# Shaping a minibinder against SarZ

The starting design is a largely helical minibinder of 73 residues, and the model cannot settle on where it sits against its target, the HTH-type transcriptional regulator SarZ from Bacillota. All structures and binding effects described here are predicted, not measured.

Target sequence: MTKYSKMGIYLKRIDIAFDSRCNKMLKEVDMTHTQFKILMYMLNNQEKAMYQKDLETYFDLSNPTITGILNRLETKQFLKRVVSQEDARYRTIVLCPKTLKLEKKLKEIAHDMEQSLIHGLSKAEINQAFVLLEKMLNNVTK

Starting binder: FDLERFLAAVDAANADDSPEERRRRRRRLRRVYRRARRLARRAGWGPDDTELYIRLQLRNAARALSRGELDPD

Predicted starting complex, target first:
């Protein structure tokens, strides 16, 4: 049968192990897995203005948490916050040239991350896993 | 940055496109250019970083348009 009898233990173990693996894959680009996820979201949404609130909403993270991540990313020159032309009270977030030059590499790393997780699963198994994971997510968020 | 030269190069790379597709792509890329120029100015970057930023934004948009990954409108 299975090594563990509780679904929650598997979810926690996978999360920790996957995060650790992803951080190792990201050493050459000087970012953590959390920072990577923020940058990839922005790279995939370059066509629209990006505000801190967008990141808080998408990632379901508090304002202080996102602020801390943005501070570190700005210090590393991956992004910059600039005053919005429409409203000086708000800052829009722009990706620096450093990040844009890395886009192809980061997308390759993102692909490798997903492949490492689903290695050995058939197409049918992957599809079923999505269905099951979505149901479990719905159970605990509503 | 020479926007018309960039647009001409993109048109040449997509020579099979209809006149309507070419016009839509140019219009979209002009919007991308104006936004990128505005953001680079707000970021306070020097001329070299500004030109690089604009070029990369336009190149990414042109690639996305040719792959159908970005709405030309």
């Amino acid at each position: 049968m299975t090594k563990y009898s509780k679904m929650g233990i598997y979810l926690k173990r996978i999360d920790i192990a996957f995060d650790s693996r992803c951080n190792k894959m990201l050493k050459e680009v000087d970012m953590t897995h959390t920072q990577f996820k923020i940058l990839m979201y922005m790279l995939n949404n370059q066509e629209k203005a990006m505000y801190q609130k967008d990141l808080e909403t998408y990632f379901d993270l508090s304002n202080p948490t996102i602020t801390g991540i943005l501070n570190r990313l700005e210090t590393k020159q991956f992004l910059k916050r600039v005053v919005s032309q429409e409203d000086a009270r708000y800052r829009t977030i722009v990706l620096c040239p450093k990040t844009l030059k890395l886009e192809k590499k980061l997308k390759e790393i993102a692909h490798d991350m997903e492949q490492s997780l689903i290695h050995g699963l058939s197409k049918a198994e992957i599809n079923q896993a999505f269905v099951l994971l979505e149901k479990m997510l719905n159970n605990v968020t509503k | 940055f020479d926007l018309e030269r960039f647009l001409a190069a993109v048109d040449a790379a997509n020579a099979d496109d209809s006149p309507e597709e070419r016009r839509r792509r140019r219009r979209r890329l002009r919007r991308v250019y104006r936004r990128a120029r505005r953001l680079a100015r707000r970021a306070g970057w020097g001329p070299d970083d500004t030109e690089l930023y604009i070029r990369l934004q336009l190149r990414n948009a042109a690639r996305a348009l040719s792959r159908g990954e970005l709405d030309p409108d």

Each mutant is made from, and compared with, the baseline, meaning the best design so far. Residues of SarZ are always marked as the target's; all others belong to the binder.

## Mutant 1: Y53->M

Per the model, binding after Y53->M moves downward relative to the starting design. The mutation trades an aromatic ring in helix 3 for a flexible thioether chain. Neither version has a reliable placement on the target, so no particular contact can be blamed. Y53 stays.

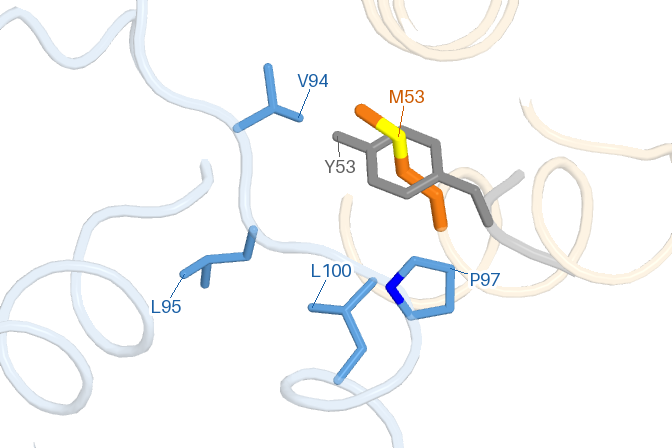
Y53->M, with the old side chain in gray, the new one in orange, and target V94, L95, P97 and L100 in blue. Here and below, any dashes link polar atoms that lie close in one sampled model; the text follows the consensus of the predictions, so the two can differ.

## Mutant 2: Y53->E

The predicted effect of Y53->E is unfavorable for binding, and the pose remains uncertain. A hydrophobic chain and an acidic one have now both fallen short of tyrosine, which suggests that the ring itself has some value. The baseline is unchanged.

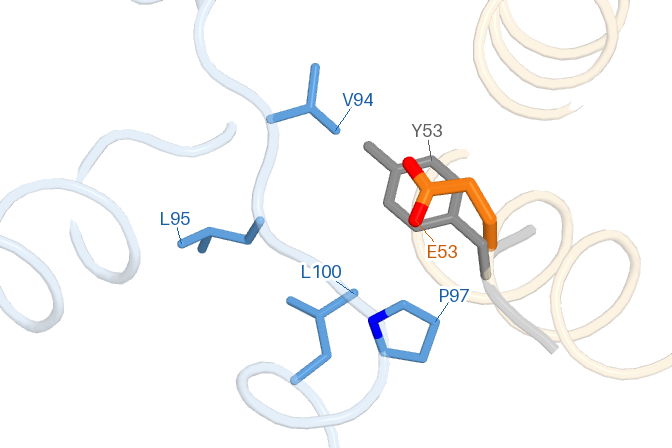
Y53->E beside target V94, L95, P97 and L100.

## Mutant 3: R41->F and D49->P

With R41->F and D49->P in place, the target is expected to be engaged less well than by the baseline. Helix 2 loses a positive charge, while helix 3 exchanges a negative one for proline, which restricts the backbone. There is no dependable pose to separate these effects, and both mutations are dropped.

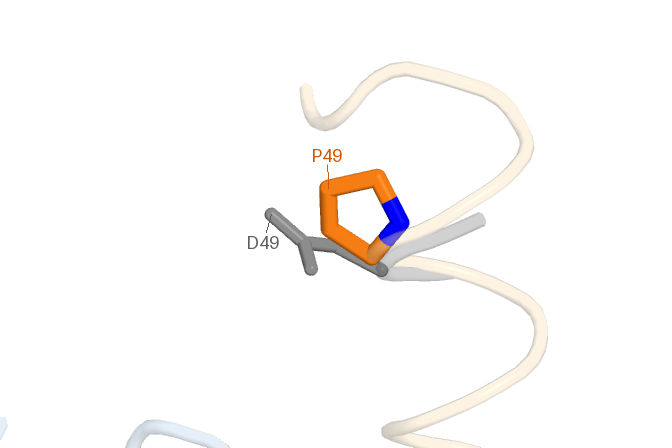
D49->P, with no target residue near enough to be drawn.

## Mutant 4: L70->M

With L70->M, the modelled association seems to hold at about the same level. This is a conservative exchange of hydrophobic side chains in a loop near the C-terminus. The binder's placement is still unresolved, and L70 is retained.

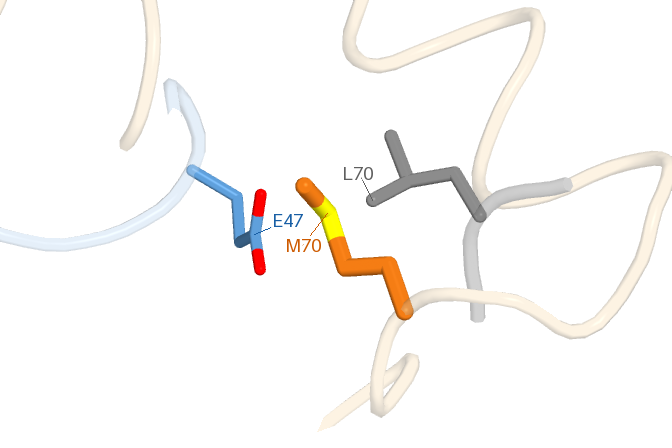
L70->M beside target E47.

## Mutant 5: R38->L and Q57->E

The variant carrying R38->L and Q57->E is predicted to engage the target less strongly than the baseline. Both mutations, in helices 2 and 3 respectively, lower the binder's net positive charge. Without trustworthy contacts we cannot tell whether that is the cause. Neither is kept.

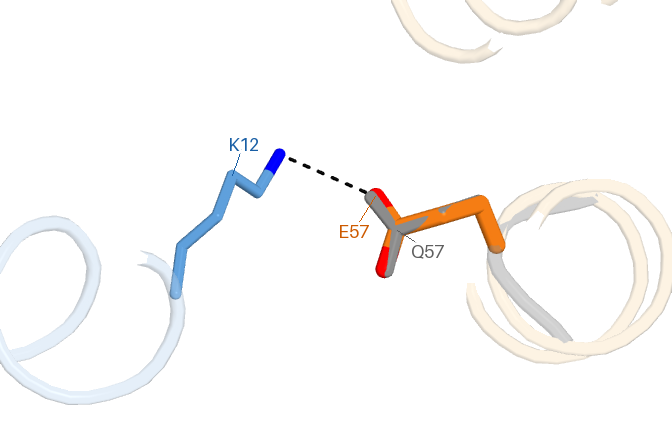
Q57->E near target K12, with the old binder superimposed on the new pose.

## Mutant 6: R42->F

Computed binding declines after R42->F. Phenylalanine offers a flat hydrophobic face on helix 2, but gives up arginine's charge and hydrogen-bond donors. The complex is too uncertain, before and after, to show which property matters. The starting design remains the baseline.

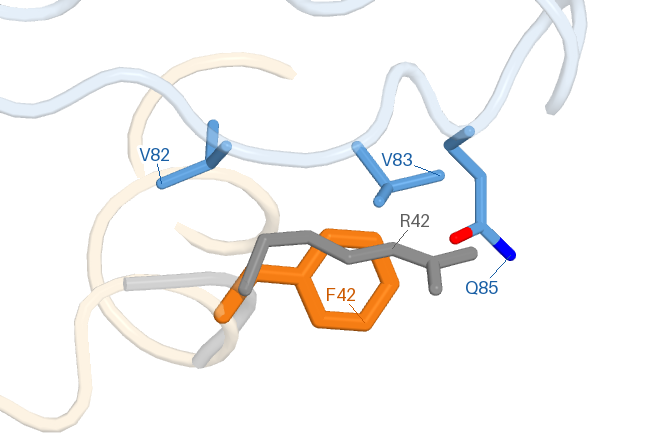
R42->F beside target V82, V83 and Q85.

## Mutant 7: L52->Y and Q57->M

Together, L52->Y and Q57->M have an unfavorable effect on predicted binding. Helix 3 gains a bulky ring at one position and loses a polar amide at another. No definite pose emerges to explain the decline, and the pair is set aside.

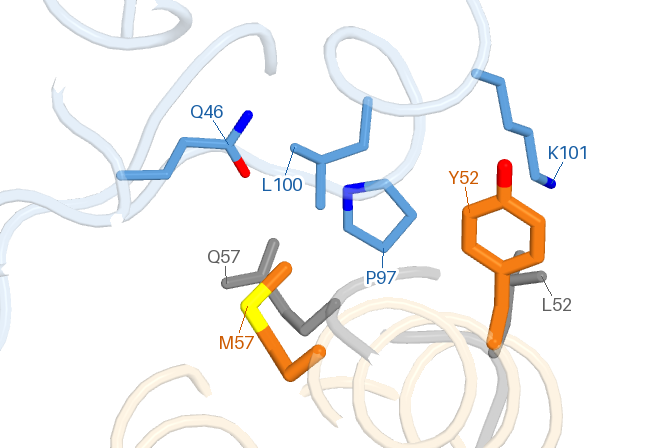
L52->Y and Q57->M with target Q46, P97, L100 and K101.

## Mutant 8: L56->H

With L56->H in place, the model has the target engaged far better than by the baseline, and the binder now takes a well-defined pose. H56, in helix 3, hydrogen-bonds to target Q46 and E103 and rests against target L100 and E103.

Leucine can supply only nonpolar contact. Histidine also has a surface to pack with, but its ring nitrogens can donate and accept hydrogen bonds. That combination probably suits a patch where a target leucine lies among polar side chains. This mutant becomes the baseline.

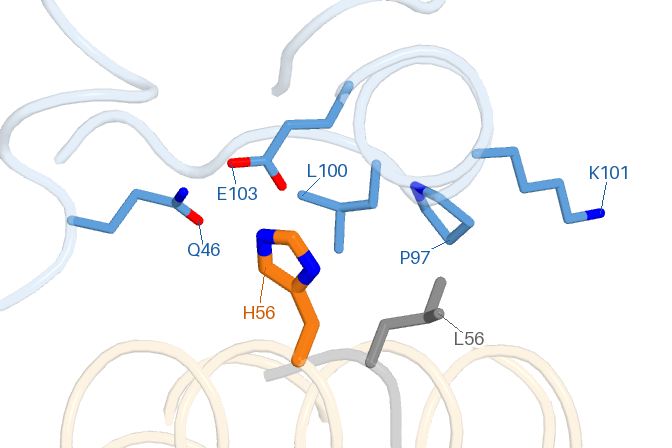
L56->H among target Q46, P97, L100, K101 and E103.

## Mutant 9: Y53->R

With Y53->R, the modelled association seems to deteriorate sharply. In the baseline, Y53 lies against target L100; with arginine, the binder no longer has a reliable placement. A charged group is presumably a poor partner for that leucine. Since methionine and glutamate also fell short on the starting design, the likely preference is for a broad aromatic surface. Y53 stays.

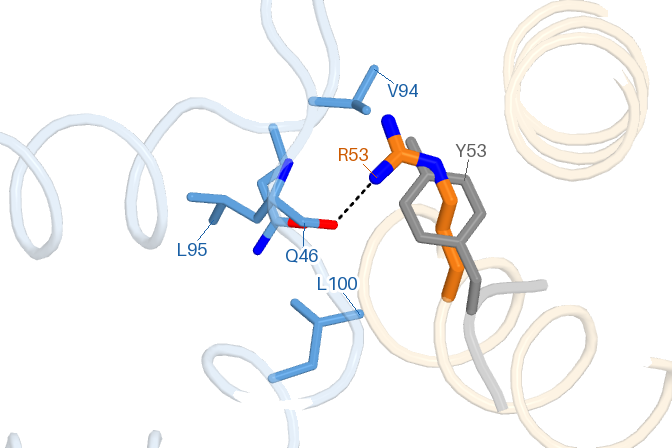
Y53->R with target Q46, V94, L95 and L100.

## Mutant 10: V32->I and W45->F

The variant with V32->I and W45->F is predicted to engage the target more strongly than the baseline. Position 32, in helix 2, makes no lasting target contact with either side chain. In the loop between helices 2 and 3, W45 touches target V94, L95, C96 and P97, and F45 keeps all of these except target L95.

Other contacts shift too. D49 gains a salt bridge to target K101, Y53 reaches target V94, and Q57 hydrogen-bonds to the backbone of target Q46 instead of its side chain. The smaller ring may let helix 3 settle differently, though isoleucine could also contribute from within the binder. Neither mutation is tested alone, and both enter the baseline.

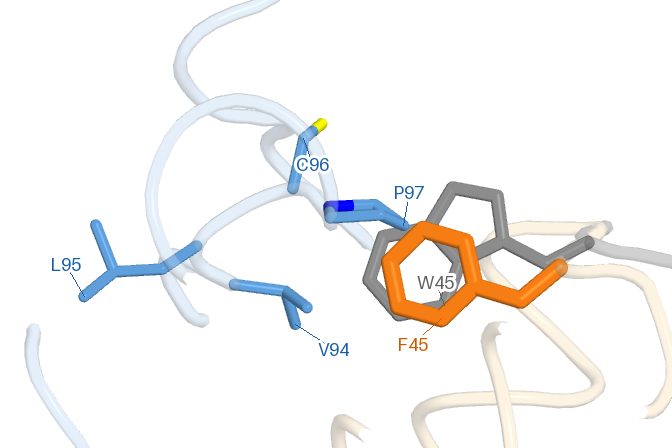
W45->F against target V94, L95, C96 and P97.

## Mutant 11: A12->E

Per the model, binding after A12->E moves neither clearly up nor down. Neither alanine nor glutamate at this helix 1 position is in steady contact with the target, which probably explains why the added charge matters so little. The baseline keeps A12.

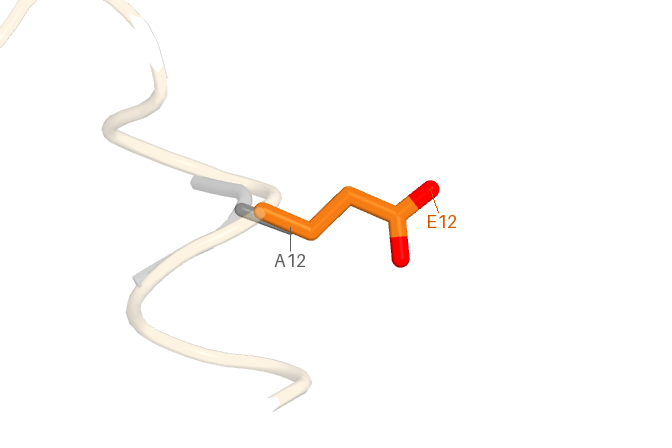
A12->E, with no target residue close enough to appear.

## Mutant 12: D49->F

The computed effect of D49->F is strongly unfavorable for binding. D49 sits against target P97 and pairs with the positive charge of target K101, whereas the mutant has no dependable pose. Phenylalanine cannot form that ion pair and needs much more room. This part of helix 3 may prefer a small polar residue, although charge and size are not separated here. D49 is retained.

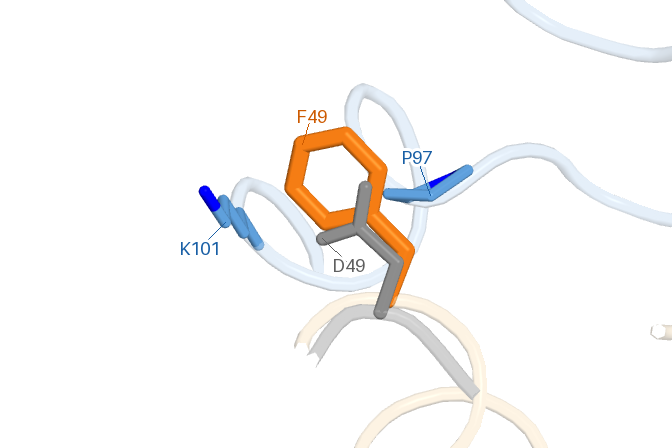
D49->F beside target P97 and K101.

## Mutant 13: H56->L

With H56->L in place, the target is expected to be engaged far less well than by the baseline. H56 contacts target Q46, L100 and E103 and hydrogen-bonds to the last of these. Restoring leucine leaves the pose uncertain again, even with I32 and F45 present. This reversal supports the idea that histidine's polar ring helps fix the binder in position, and H56 stays.

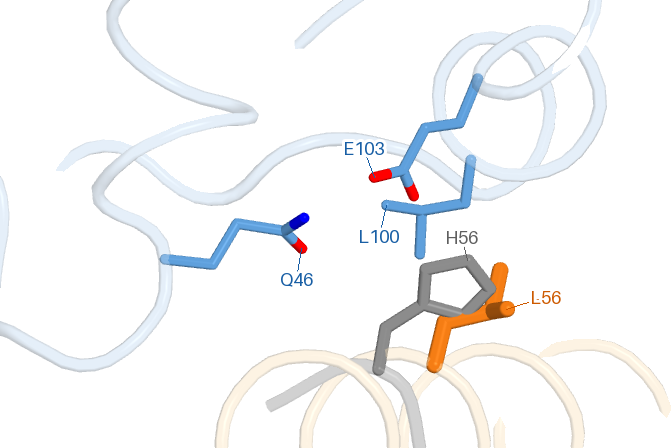
H56->L with target Q46, L100 and E103.

## Mutant 14: N60->S

With N60->S, the predicted association seems to improve greatly. N60, in helix 3, only grazes target L43, Q46 and E47. The shorter serine fits against target Q46 and hydrogen-bonds to target E47, while H56 gains a hydrogen bond to the backbone of target L100.

A small hydroxyl side chain plausibly lets the helix seat more snugly against this target loop. Notice that D49 loses its salt bridge to target K101, so a large predicted gain is possible without that ion pair. This mutant becomes the baseline.

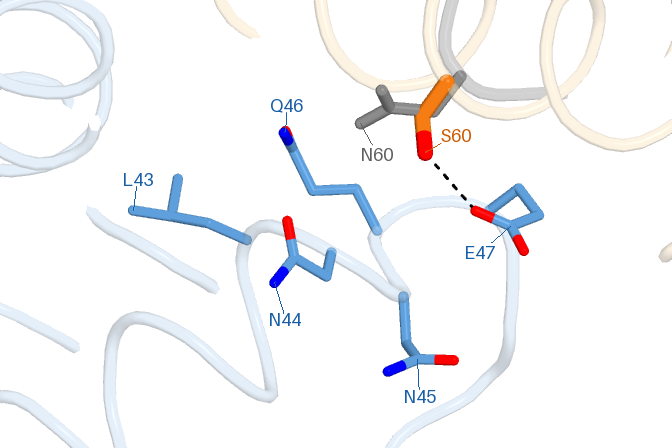
N60->S beside target L43, N44, N45, Q46 and E47.

## Mutant 15: R35->H and Y53->G

The variant with R35->H and Y53->G is computed to engage the target less strongly than the baseline. R35, in helix 2, hydrogen-bonds to the backbone of target E47 and lies along target K48; histidine merely brushes target A49. Y53 covers target V94 and L100, while glycine leaves only a faint contact with the latter.

Both replacements have less reach, and glycine also tends to destabilize helices. Either mutation could account for the decline, and neither is carried forward.

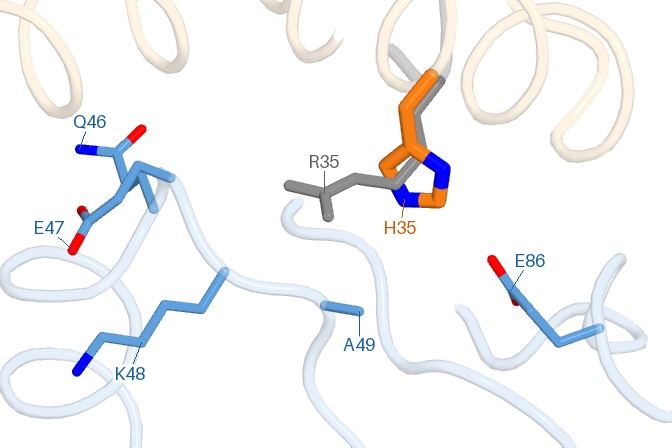
R35->H with target Q46, E47, K48, A49 and E86.

## Mutant 16: R42->F and S60->T

Modelled binding falls steeply after R42->F and S60->T. F42 preserves arginine's contacts with target V82 and Q85 but loses the hydrogen bond to the backbone of target V83. T60 hardly meets target Q46 and lacks serine's bond to target E47.

Elsewhere, L39 leaves target T92, L52 leaves target P97, and H56 loses its bond to the backbone of target L100. New hydrogen bonds to target Q46, from R35 to its backbone and from H56 to its side chain, do not compensate. Threonine, like asparagine, may be too large at position 60, but R42->F was unfavorable alone on the starting design, so the blame may be shared. The baseline stands.

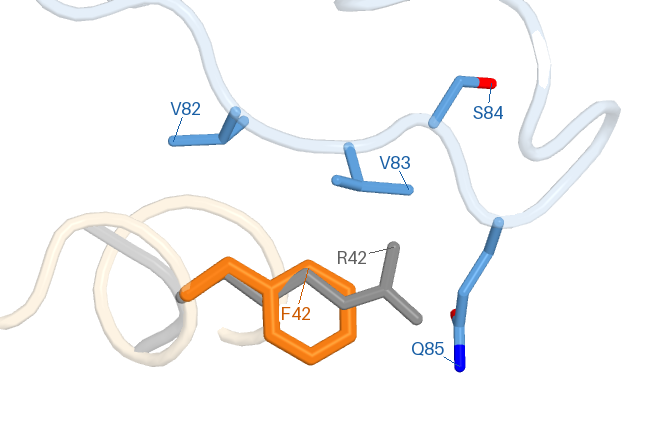
R42->F beside target V82, V83, S84 and Q85.

## Mutant 17: L52->S

The predicted effect of L52->S is highly unfavorable for binding. L52 nestles against target P97, L100 and K101, whereas serine makes no persistent target contact. H56, one turn further along helix 3, also loses its bond to the backbone of target L100. Leucine's nonpolar bulk therefore appears both to cover this patch and to support the neighboring hydrogen bond. L52 stays.

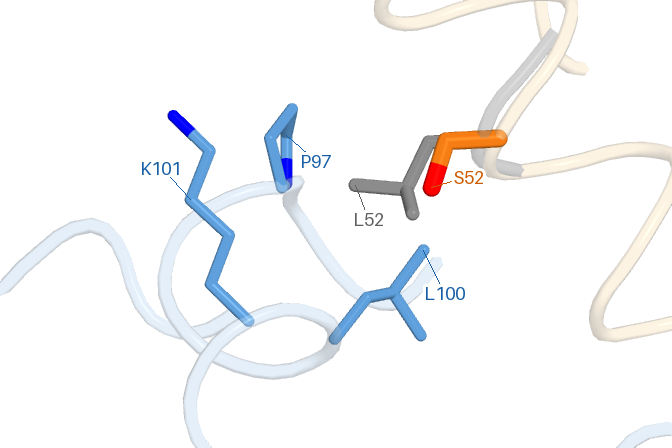
L52->S with target P97, L100 and K101.

## Mutant 18: R42->T and A43->H

With R42->T and A43->H in place, the model has the target engaged much less well than by the baseline. Threonine gives up arginine's contacts with target V82, V83 and Q85. At the end of helix 2, the hydrogen bond from the backbone of A43 to target K80 gives way to contact between H43 and target V82.

L39 shifts from target T92 to target Q85, R35 leaves target K48, and F45 leaves target V94. D49 regains its salt bridge to target K101 and H56 touches target Q46, but these gains are not enough. Lost reach at position 42, added bulk at 43, or both may unseat helix 2 from the target's strands. The pair is discarded.

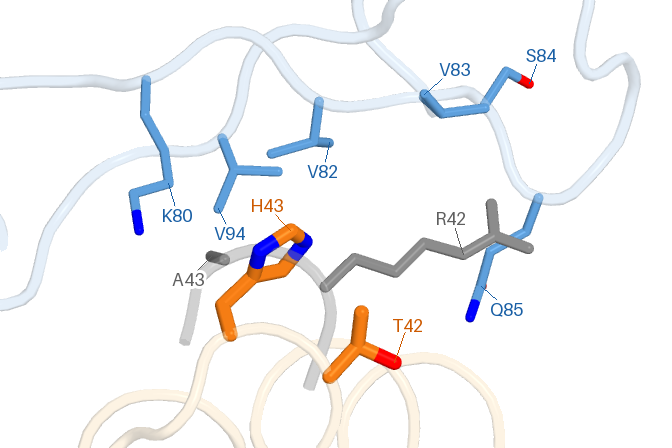
A43->H and R42->T with target K80, V82, V83, S84, Q85 and V94.

## Mutant 19: E69->D

With E69->D, the computed association seems to hold. The mutation shortens an acidic loop residue while preserving its charge, and neither form keeps up a contact with the target, which fits the lack of effect. E69 remains.

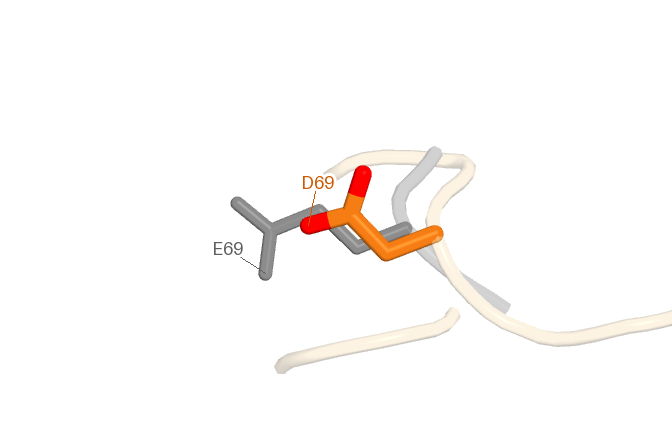
E69->D, with no target residue within drawing range.

## The final design

The best design overall is mutant 14, which carries V32->I, W45->F, L56->H and N60->S. It is predicted to bind far better than the starting design, and its interface is modelled with confidence.

Final binder: FDLERFLAAVDAANADDSPEERRRRRRRLRRIYRRARRLARRAGFGPDDTELYIRHQLRSAARALSRGELDPD

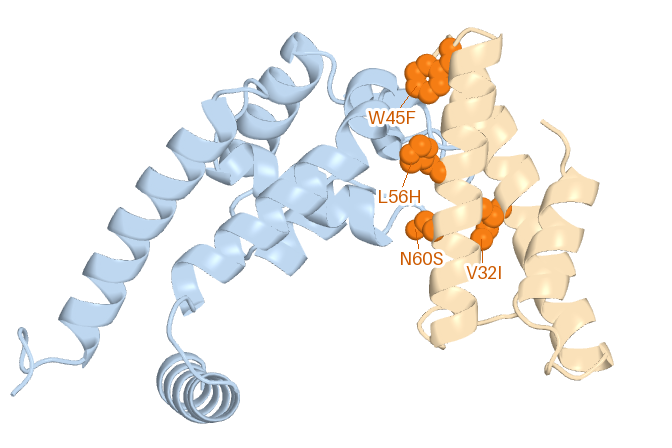
The whole final complex, with the target in pale blue, the binder in pale orange, and side chains that differ from the start as orange spheres.

## What SarZ wants from a binder

The predictions favor a nonpolar patch bordered by well-placed hydrogen bonds. The clearest evidence lies in helix 3. At position 56 they favor histidine, which lies against target L100 and bonds both to that residue's backbone and to target E103. At position 60 they favor a small serine that fits beside target Q46 and bonds to target E47. Q57 adds hydrogen bonds to target Q46, although it is never mutated alone.

For the surface formed by target V94, C96, P97 and L100, the model prefers leucine at 52 and an aromatic tyrosine at 53. F45 joins them, with its benefit inseparable from that of I32, and L39 covers target T92 and V94. At the edges, the long arginines R35 and R42 reach the backbone of target E47 and V83 respectively. R63 sits near the like charge of target K107, a possible repulsion that remains untested.

The predictions argue against leucine at 56, side chains larger than serine at 60, a small polar residue at 52, loss of the ring at 53, and phenylalanine at 42 or 49. Paired mutations also suggest caution about shortening R35 or R42, or enlarging A43. The substitutions tried at 12, 69 and 70 change little, while the largest predicted gains come from matching size and hydrogen bonding where helix 3 meets the target.